Client: The target is a phage protein with this sequence: MTNLYDETVEILEIHDKTIADIEYIGSSETKINTNKALELMKKTNYHSGYGGQEIADNLMIKGNGFIMTRGEYDGSEWWDYMQTDPSLPQVERDVKSFKTNRGWDSLEGINGLEDTKND

The starting antibody Fv, numbered sequentially along each chain, is: VH: QVQLQQSGPRLVRPSQTLSLTCAISGDSVSAEYTSWSWIRQSPSRGLEWLGYTFYHIIWYDDYAVSVKSRITVNPDTSRNQFTLQLNSVTPEDTALYYCARKKPEDLGGGGVFNYWGQGTLVTVSS VL: QSALTQPASVSGSPGQSITISCTGTSSDIGDYDYVSWYQQHPDKAPKVLLYEVSKRASGVSSRFSGSKSGNTASLTISGLQAEDQADYHCSSINDEKELVFGGGTKLTVL

Co-folded model of the target and the binder:
Amino acid sequence: MTNLYDETVEILEIHDKTIADIEYIGSSETKINTNKALELMKKTNYHSGYGGQEIADNLMIKGNGFIMTRGEYDGSEWWDYMQTDPSLPQVERDVKSFKTNRGWDSLEGINGLEDTKND
Amino acid sequence: QVQLQQSGPRLVRPSQTLSLTCAISGDSVSAEYTSWSWIRQSPSRGLEWLGYTFYHIIWYDDYAVSVKSRITVNPDTSRNQFTLQLNSVTPEDTALYYCARKKPEDLGGGGVFNYWGQGTLVTVSS
Amino acid sequence: QSALTQPASVSGSPGQSITISCTGTSSDIGDYDYVSWYQQHPDKAPKVLLYEVSKRASGVSSRFSGSKSGNTASLTISGLQAEDQADYHCSSINDEKELVFGGGTKLTVL
């Protein structure tokens, strides 16, 4: 059993954010008062694995430098987190491919760039 | 390829905690779209799912209603394993315990228990 | 005991077809397509045969087929062979998102 509020706090904390960083809760169609949404989330318990998705599939949270959306795969569901203001490298690199034959590989792994971490 | 190797005691006294370990090779306990479960088997109840854990940014878990007050499934990424802790055991917890991987789309889109540990027969008696 | 009801045993002769039933409710079988079937030989872990009612796991013979009607799922084994003698378990995921198993069916090949 997963509590939606506790899940949200944990996701934010891993990314060095807090509830105070939240600016919007709702969907692209519906804005909810943030404090009321948080109180409802505290009362929302759901099963995150197996079976159908229980949390509203378009529920989202937006805040300073991030967006959270509902992810789902084969009945498991979770918060996805996207940083919207990443610190990006300024120096361009040459790559040969975006595609791997192995699956589940990074841009750096595919192109042999993993030793390019900033000192 | 993927192998699940179980370890842990085979005899536990009533009221103690049953602890089992499932070591994973050929896969990661934090692999996407993958859940790690404990399942037990007894003559009186057959196969019984106990709980799972899976990783997506954080760890998620859920447990069968029958044991959820007494059970924890804990991942350990540093050792690439996951454990079962079942507290306050009684003789009714005597069973053959399996760990298993459930992975969606390994078999064309559905989640199944496609790799199992070898099984650990645990006896709870005085 | 078990959330899903299976016959305790079935038997057949080599070459015949047999069917094993798995009956639940709308909340575990009827409304969903989460039924899986597992084969278990003595002293071995279960091995998946079918998932999502009728899809065969990799490497599973086409002799194994699955279907569902209402609240009952069925496993059919055609061209029965001696090595098919085993226990067979159905499973599903219910409205409470619990994974549930049937009581198991012992198949004897005569």

Consultant: Every structure and binding effect discussed here is a prediction, not a measurement.

Client: The first mutant is heavy-chain p.Lys103Ser + light-chain p.Leu99Lys. Lys103 has no lasting contact with the target, while Leu99 rests against target Tyr50. How does it fare?

Consultant: Predicted binding is much stronger, so this becomes the incumbent, the design on which further substitutions are made. Lys99 still lies against Tyr50, and Ser103 just grazes target Asp74. The CDR-H3 contacts shift: heavy-chain Lys102 leaves target Tyr50 and hydrogen-bonds to target Ser76, and the heavy-chain Pro104 backbone bonds to target Tyr73. The loop may settle more favorably, but neither substitution can be credited alone.

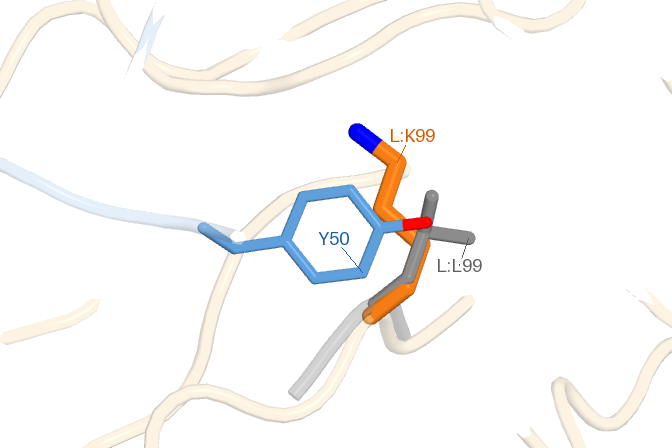
Light-chain p.Leu99Lys beside target Tyr50, with the old side chain gray, the new one orange and the target blue. Here and below, any dashes link polar atoms that lie close in one sampled model; the text goes by what most predictions agree on, which may be fewer bonds.

Client: What about heavy-chain p.Ile58Asn + p.Gly111Asn? Ile58 in CDR-H2 lies against the target helix at Glu7, Glu10, Ile11 and Ile14. Gly111 in CDR-H3 skims target Tyr50 and Asp74.

Consultant: It ranks far worse than the incumbent, and no reliable bound structure emerges. Asparagine may be too polar for the helix's isoleucines, or too bulky for the glycine's place in the loop.

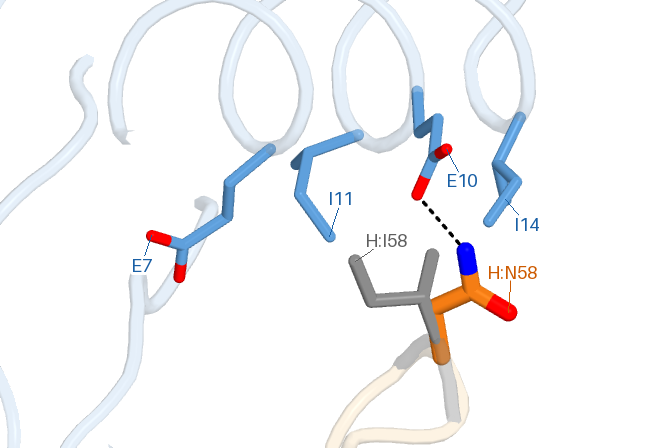
Heavy-chain p.Ile58Asn with target Glu7, Glu10, Ile11 and Ile14.

Client: And heavy-chain p.Ile58Lys + p.Asp106Arg? This changes the same helix contact, plus a CDR-H3 aspartate that sits against the like-charged target Asp74.

Consultant: Predicted binding is about the same, and the incumbent stays. Lys58 loses target Ile14 but keeps the other helix contacts and forms a salt bridge with Glu10. Arg106 pairs with target Glu72 and leans on target Tyr73, while heavy-chain Lys102 loses its bond to target Ser76. Lysine's long hydrocarbon stem may partly stand in for isoleucine, or gains and losses may cancel.

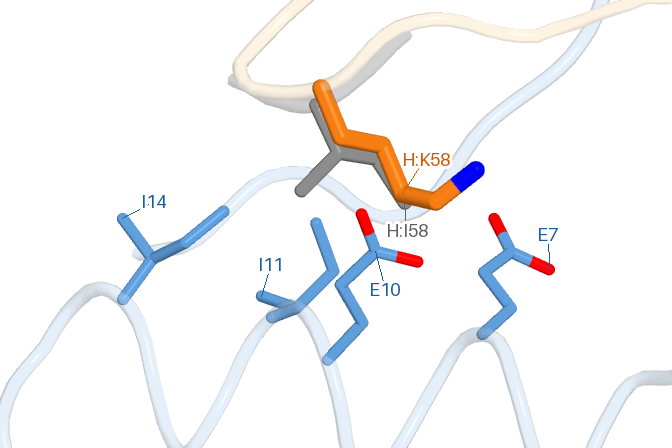
Heavy-chain p.Ile58Lys with target Glu7, Glu10, Ile11 and Ile14.

Client: Next is heavy-chain p.His56Tyr + p.Lys102Leu. His56 in CDR-H2 hydrogen-bonds to target Trp78 and Asp80. Lys102 forms a salt bridge with target Asp74 and bonds to its backbone and to target Ser76.

Consultant: This is a far poorer predicted binder, with no dependable placement on the target. Leucine cannot supply lysine's charge or hydrogen bonds, and tyrosine may not fit the histidine's site. Either could be responsible.

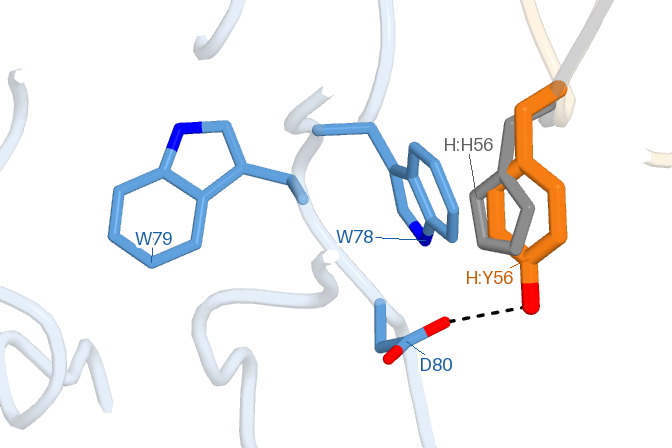
Heavy-chain p.His56Tyr with target Trp78, Trp79 and Asp80.

Client: How does heavy-chain p.Ile58Leu + p.Tyr60Asn do? Ile58 covers the helix. Its CDR-H2 neighbor Tyr60 contacts target Thr2, Glu7, Ser48 and Trp78, hydrogen-bonding to Glu7 and the target Trp79 backbone.

Consultant: Predicted binding is much weaker, and the complex is too uncertain to read contacts from. Asparagine is probably too short to span helix and strand as tyrosine does, though leucine's different branching may also matter.

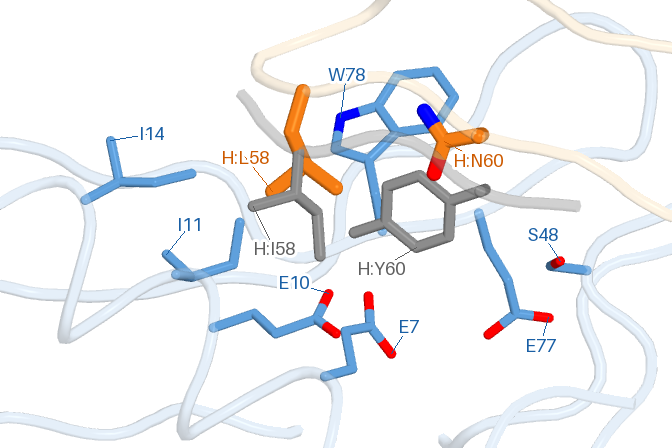
Heavy-chain p.Ile58Leu + p.Tyr60Asn with target residues including Glu7, Ile11, Ser48 and Trp78.

Client: Take heavy-chain p.Gly109Gln + p.Phe113Arg, both in CDR-H3. The Gly109 backbone bonds to target Gly51 and Asp74, and Phe113 only brushes target Tyr50.

Consultant: The pair is predicted to impair binding severely. Neither new residue holds a contact with the target, and other contacts go, including heavy-chain Pro104's bond to target Tyr73. The loop may need glycine's flexibility to approach closely, and arginine may disturb the packing at its base.

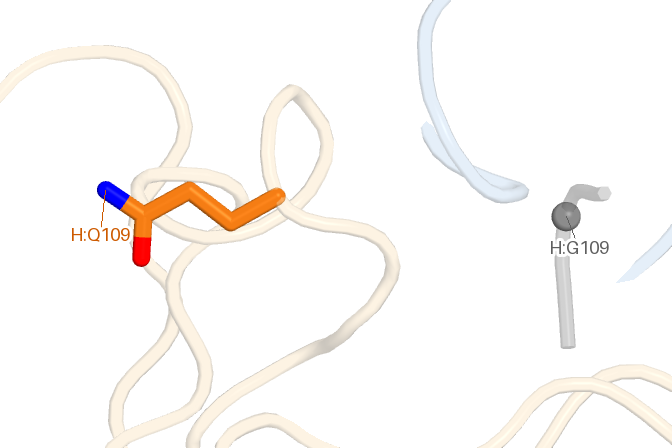
Heavy-chain p.Gly109Gln, with the old binder overlaid on the new pose and no target residue near enough to draw.

Client: What of heavy-chain p.Ile57Val + light-chain p.Lys99Leu? Ile57 in CDR-H2 touches target Ile11 and Asp80, and Lys99 in CDR-L3 lies against target Tyr50.

Consultant: It ranks worse. Val57 keeps only Ile11, and the restored Leu99 makes no persistent contact. Despite some gains elsewhere, heavy-chain His56 and Tyr60 lose their bonds to target Asp80 and Trp79, respectively. The shorter valine may loosen CDR-H2, but its effect cannot be separated from the reversal at 99.

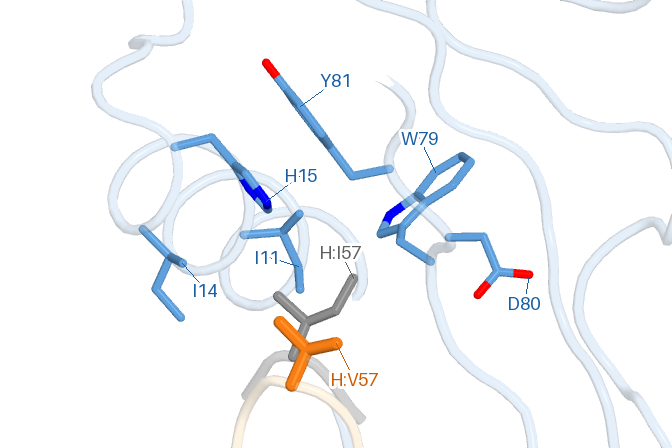
Heavy-chain p.Ile57Val with target residues including Ile11, Ile14 and Asp80.

Client: And heavy-chain p.Pro104Lys + p.Phe113Tyr? Pro104 bonds to target Tyr73 through its backbone, while Phe113 hardly reaches target Tyr50.

Consultant: This mutant is predicted to bind worse. Lys104 keeps the backbone bond and Tyr113 adds a hydrogen bond to Tyr50, so the contacts do not explain the decline.

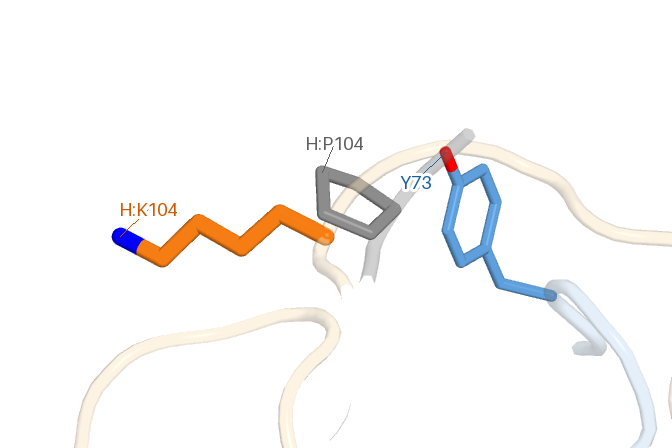
Heavy-chain p.Pro104Lys beside target Tyr73.

Client: Now heavy-chain p.Tyr52His + p.Tyr60Arg. Tyr52 in CDR-H2 lies over target Gly49 and Tyr50 and bonds to target Ser48 and the Gly49 backbone. Tyr60 spans target Glu7 and Trp78.

Consultant: Predicted binding is far weaker, with no trustworthy arrangement of the complex. Histidine has less reach than tyrosine, and arginine lacks its ring, so the close fit of CDR-H2 plausibly suffers at either site.

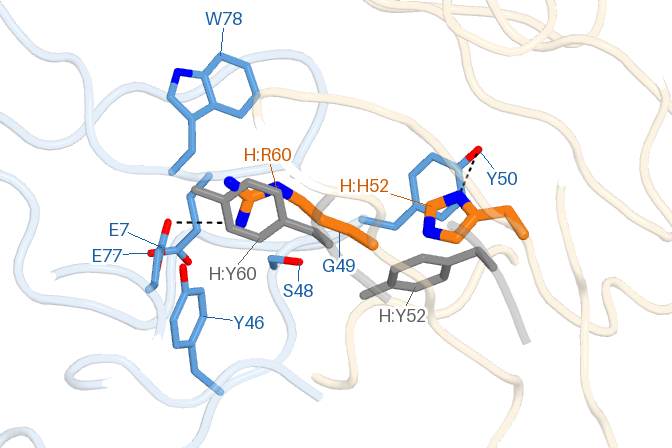
Heavy-chain p.Tyr52His + p.Tyr60Arg with target residues including Glu7, Gly49, Tyr50 and Trp78.

Client: What happens with heavy-chain p.Tyr52Arg + light-chain p.Glu96Asp? Tyr52 holds the target's Ser48 to Tyr50 stretch, and Glu96 in CDR-L3 bonds through its backbone to target His47.

Consultant: It ranks much worse. Asp96 keeps that bond. Arg52 still covers target Gly49 and Tyr50 but bonds to target Ser76 in place of Ser48 and Gly49. Heavy-chain Lys102 loses its own bond to Ser76, and heavy-chain Asp62 its bond to His47. Arginine may compete with the like-charged Lys102, although the light-chain substitution could contribute.

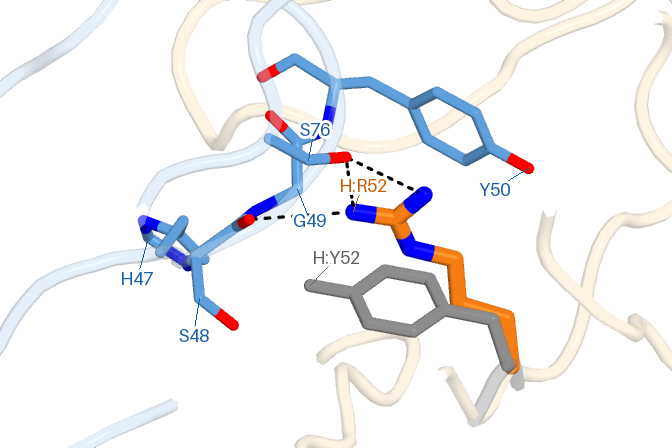
Heavy-chain p.Tyr52Arg with target His47, Ser48, Gly49, Tyr50 and Ser76.

Client: Consider heavy-chain p.Tyr60Arg + p.Gly109Lys. Tyr60 bonds to target Glu7 and Trp79, and Gly109 to target Gly51 and Asp74.

Consultant: The result is a much poorer predicted binder whose position on the target is unresolved. Losing the ring, the flexible glycine or both could account for it, in line with the earlier mutants at these positions.

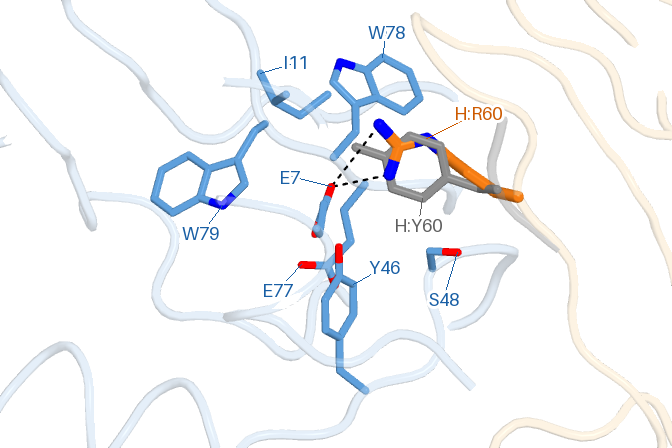
Heavy-chain p.Tyr60Arg with target residues including Glu7, Ser48, Trp78 and Trp79.

Client: How about heavy-chain p.Phe54Gly + p.Phe113Trp? Phe54 in CDR-H2 rests on target Ser48 and Ser76, and Phe113 grazes target Tyr50.

Consultant: Together they are predicted to impair binding greatly, leaving no credible model of the contacts. Glycine presumably leaves a gap where the ring sits, while tryptophan may crowd the base of CDR-H3.

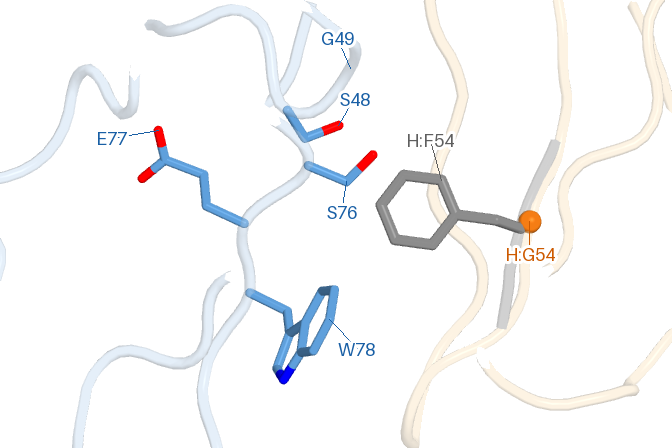
Heavy-chain p.Phe54Gly with target residues including Ser48, Ser76 and Trp78.

Client: Then heavy-chain p.Tyr52Val + p.Lys102Arg? Tyr52 engages target Ser48, Gly49 and Tyr50, and Lys102 engages target Asp74 and Ser76.

Consultant: It ranks about level with the incumbent, which is retained. Val52 touches only Tyr50. Arg102 keeps lysine's interactions, lies against Tyr50 and takes over bonding to the Gly49 backbone. Arginine may thus make up for what the smaller valine gives away.

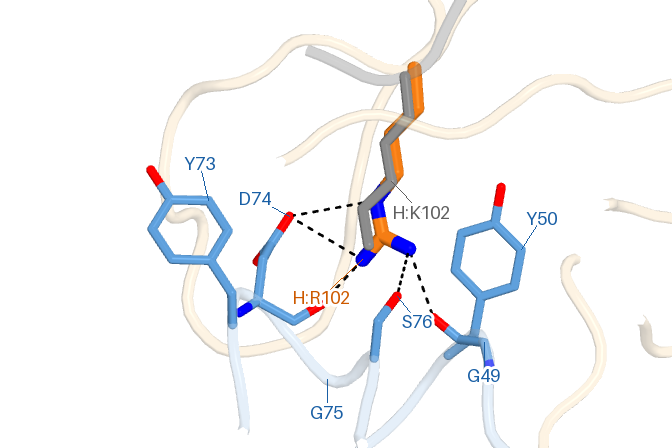
Heavy-chain p.Lys102Arg with target residues including Gly49, Tyr50, Asp74 and Ser76.

Client: What about heavy-chain p.Phe54Pro + p.Gly111Glu? Phe54 covers target Ser48 and Ser76, and Gly111 lightly contacts target Tyr50 and Asp74.

Consultant: It is predicted to bind far worse, and no convincing complex forms. Proline removes the aromatic ring and may distort CDR-H2, while glutamate could be repelled by Asp74.

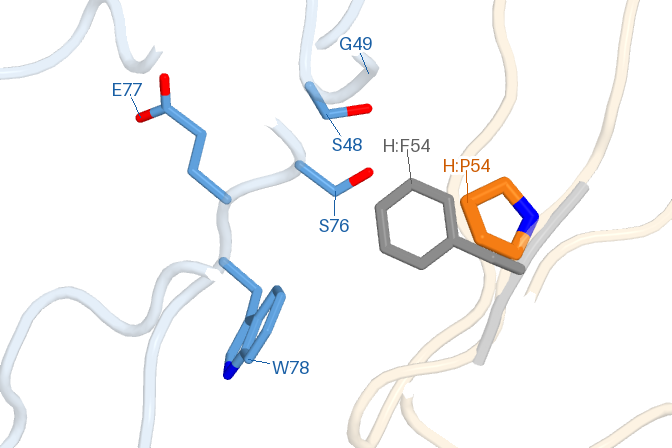
Heavy-chain p.Phe54Pro with target residues including Ser48, Ser76 and Trp78.

Client: Next comes heavy-chain p.Ser37Asn + p.Pro104Thr. Ser37 in CDR-H1 only just reaches target Tyr50, and Pro104 has its backbone bond to target Tyr73.

Consultant: Predicted binding is stronger, and both substitutions pass into the new incumbent. Asn37 hydrogen-bonds to Tyr50, and Thr104 keeps the backbone bond. Heavy-chain Lys102 and Phe113 now press against Tyr50, though Lys102 loses its salt bridge with target Asp74. A snugger enclosure of Tyr50 may be the reason, arising from either substitution.

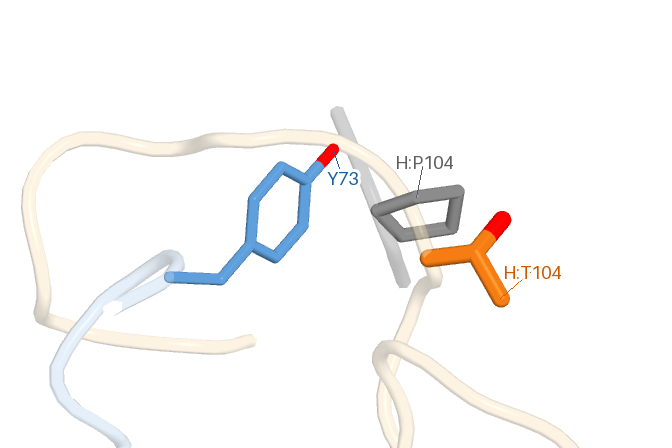
Heavy-chain p.Pro104Thr beside target Tyr73.

Client: And heavy-chain p.Asn37Thr + p.Asp106Ser? Asn37 bonds to target Tyr50. Asp106 touches target Tyr73, bonds to it through the backbone, and sits against target Asp74.

Consultant: This pair is predicted to improve binding, so the mutant becomes the incumbent. Ser106 keeps the Tyr73 contacts, while Thr37 merely brushes Tyr50, which now hydrogen-bonds to heavy-chain Trp49. Heavy-chain Lys102 regains its salt bridge with Asp74 but loses its bonds to that residue's backbone and to target Ser76. Relief of repulsion between the aspartates is plausible but not isolated: Arg106 also removes it, with no net gain alongside Lys58.

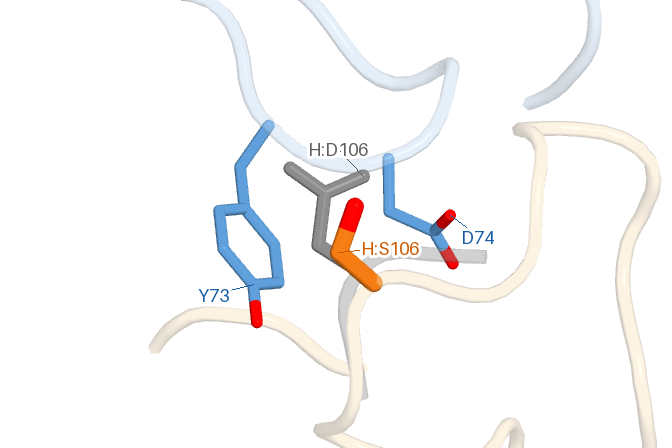
Heavy-chain p.Asp106Ser with target Tyr73 and Asp74.

Client: How does heavy-chain p.Tyr33Ile + p.His56Leu compare? Tyr33 in CDR-H1 lies against target Tyr73 and Trp78. His56 rests on Trp78 and bonds to it and to target Asp80.

Consultant: It ranks far worse. Ile33 touches the same residues and Leu56 still meets Trp78, but histidine's hydrogen bonds are gone. Heavy-chain Ile57 and Ile58 also lose contact with target Asp80 and Glu7, respectively. The missing bonds are a likely cause, though the lost ring at 33 may matter too.

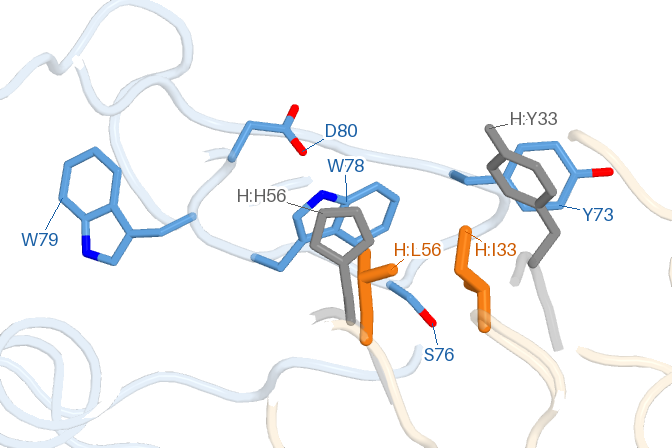
Heavy-chain p.Tyr33Ile + p.His56Leu with target residues including Tyr73, Trp78 and Asp80.

Client: Which design ranks best overall?

Consultant: The one carrying heavy-chain p.Ser37Thr + p.Lys103Ser + p.Pro104Thr + p.Asp106Ser and light-chain p.Leu99Lys. Its predicted binding is far stronger than the starting design's, and its interface is modelled with confidence. Its sequence is: VH: QVQLQQSGPRLVRPSQTLSLTCAISGDSVSAEYTSWTWIRQSPSRGLEWLGYTFYHIIWYDDYAVSVKSRITVNPDTSRNQFTLQLNSVTPEDTALYYCARKSTESLGGGGVFNYWGQGTLVTVSS VL: QSALTQPASVSGSPGQSITISCTGTSSDIGDYDYVSWYQQHPDKAPKVLLYEVSKRASGVSSRFSGSKSGNTASLTISGLQAEDQADYHCSSINDEKEKVFGGGTKLTVL

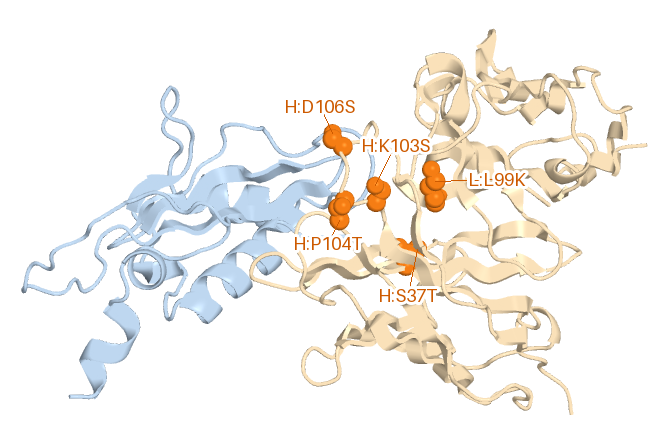
The final complex, with the target pale blue, the binder pale orange and side chains that differ from the start as orange spheres.

Client: So what does this target want from a binder?

Consultant: The substitutions come in pairs, so preferences at single positions are inferences. In heavy-chain CDR-H2, the predictions favor aromatic rings at 54 and 60, a hydrogen-bonding histidine at 56 facing target Trp78 and Asp80, and isoleucines at 57 and 58 against the helix, though Lys58 is tolerated alongside Arg106.

Around target Tyr50, they favor an enclosure of heavy-chain Trp49, Tyr52 and Lys102 with light-chain Ile93, and valine can serve at 52 when paired with Arg102. Near target Tyr73 and Asp74, they favor heavy-chain Tyr33, a positive side chain at 102, a small neutral one at 106, and glycine at 109 and 111, which probably lets the CDR-H3 backbone come close enough to bond.

The predictions argue against stripping the rings or hydrogen bonds from CDR-H2 without compensation, enlarging those glycines, or placing negative charge beside target Asp74.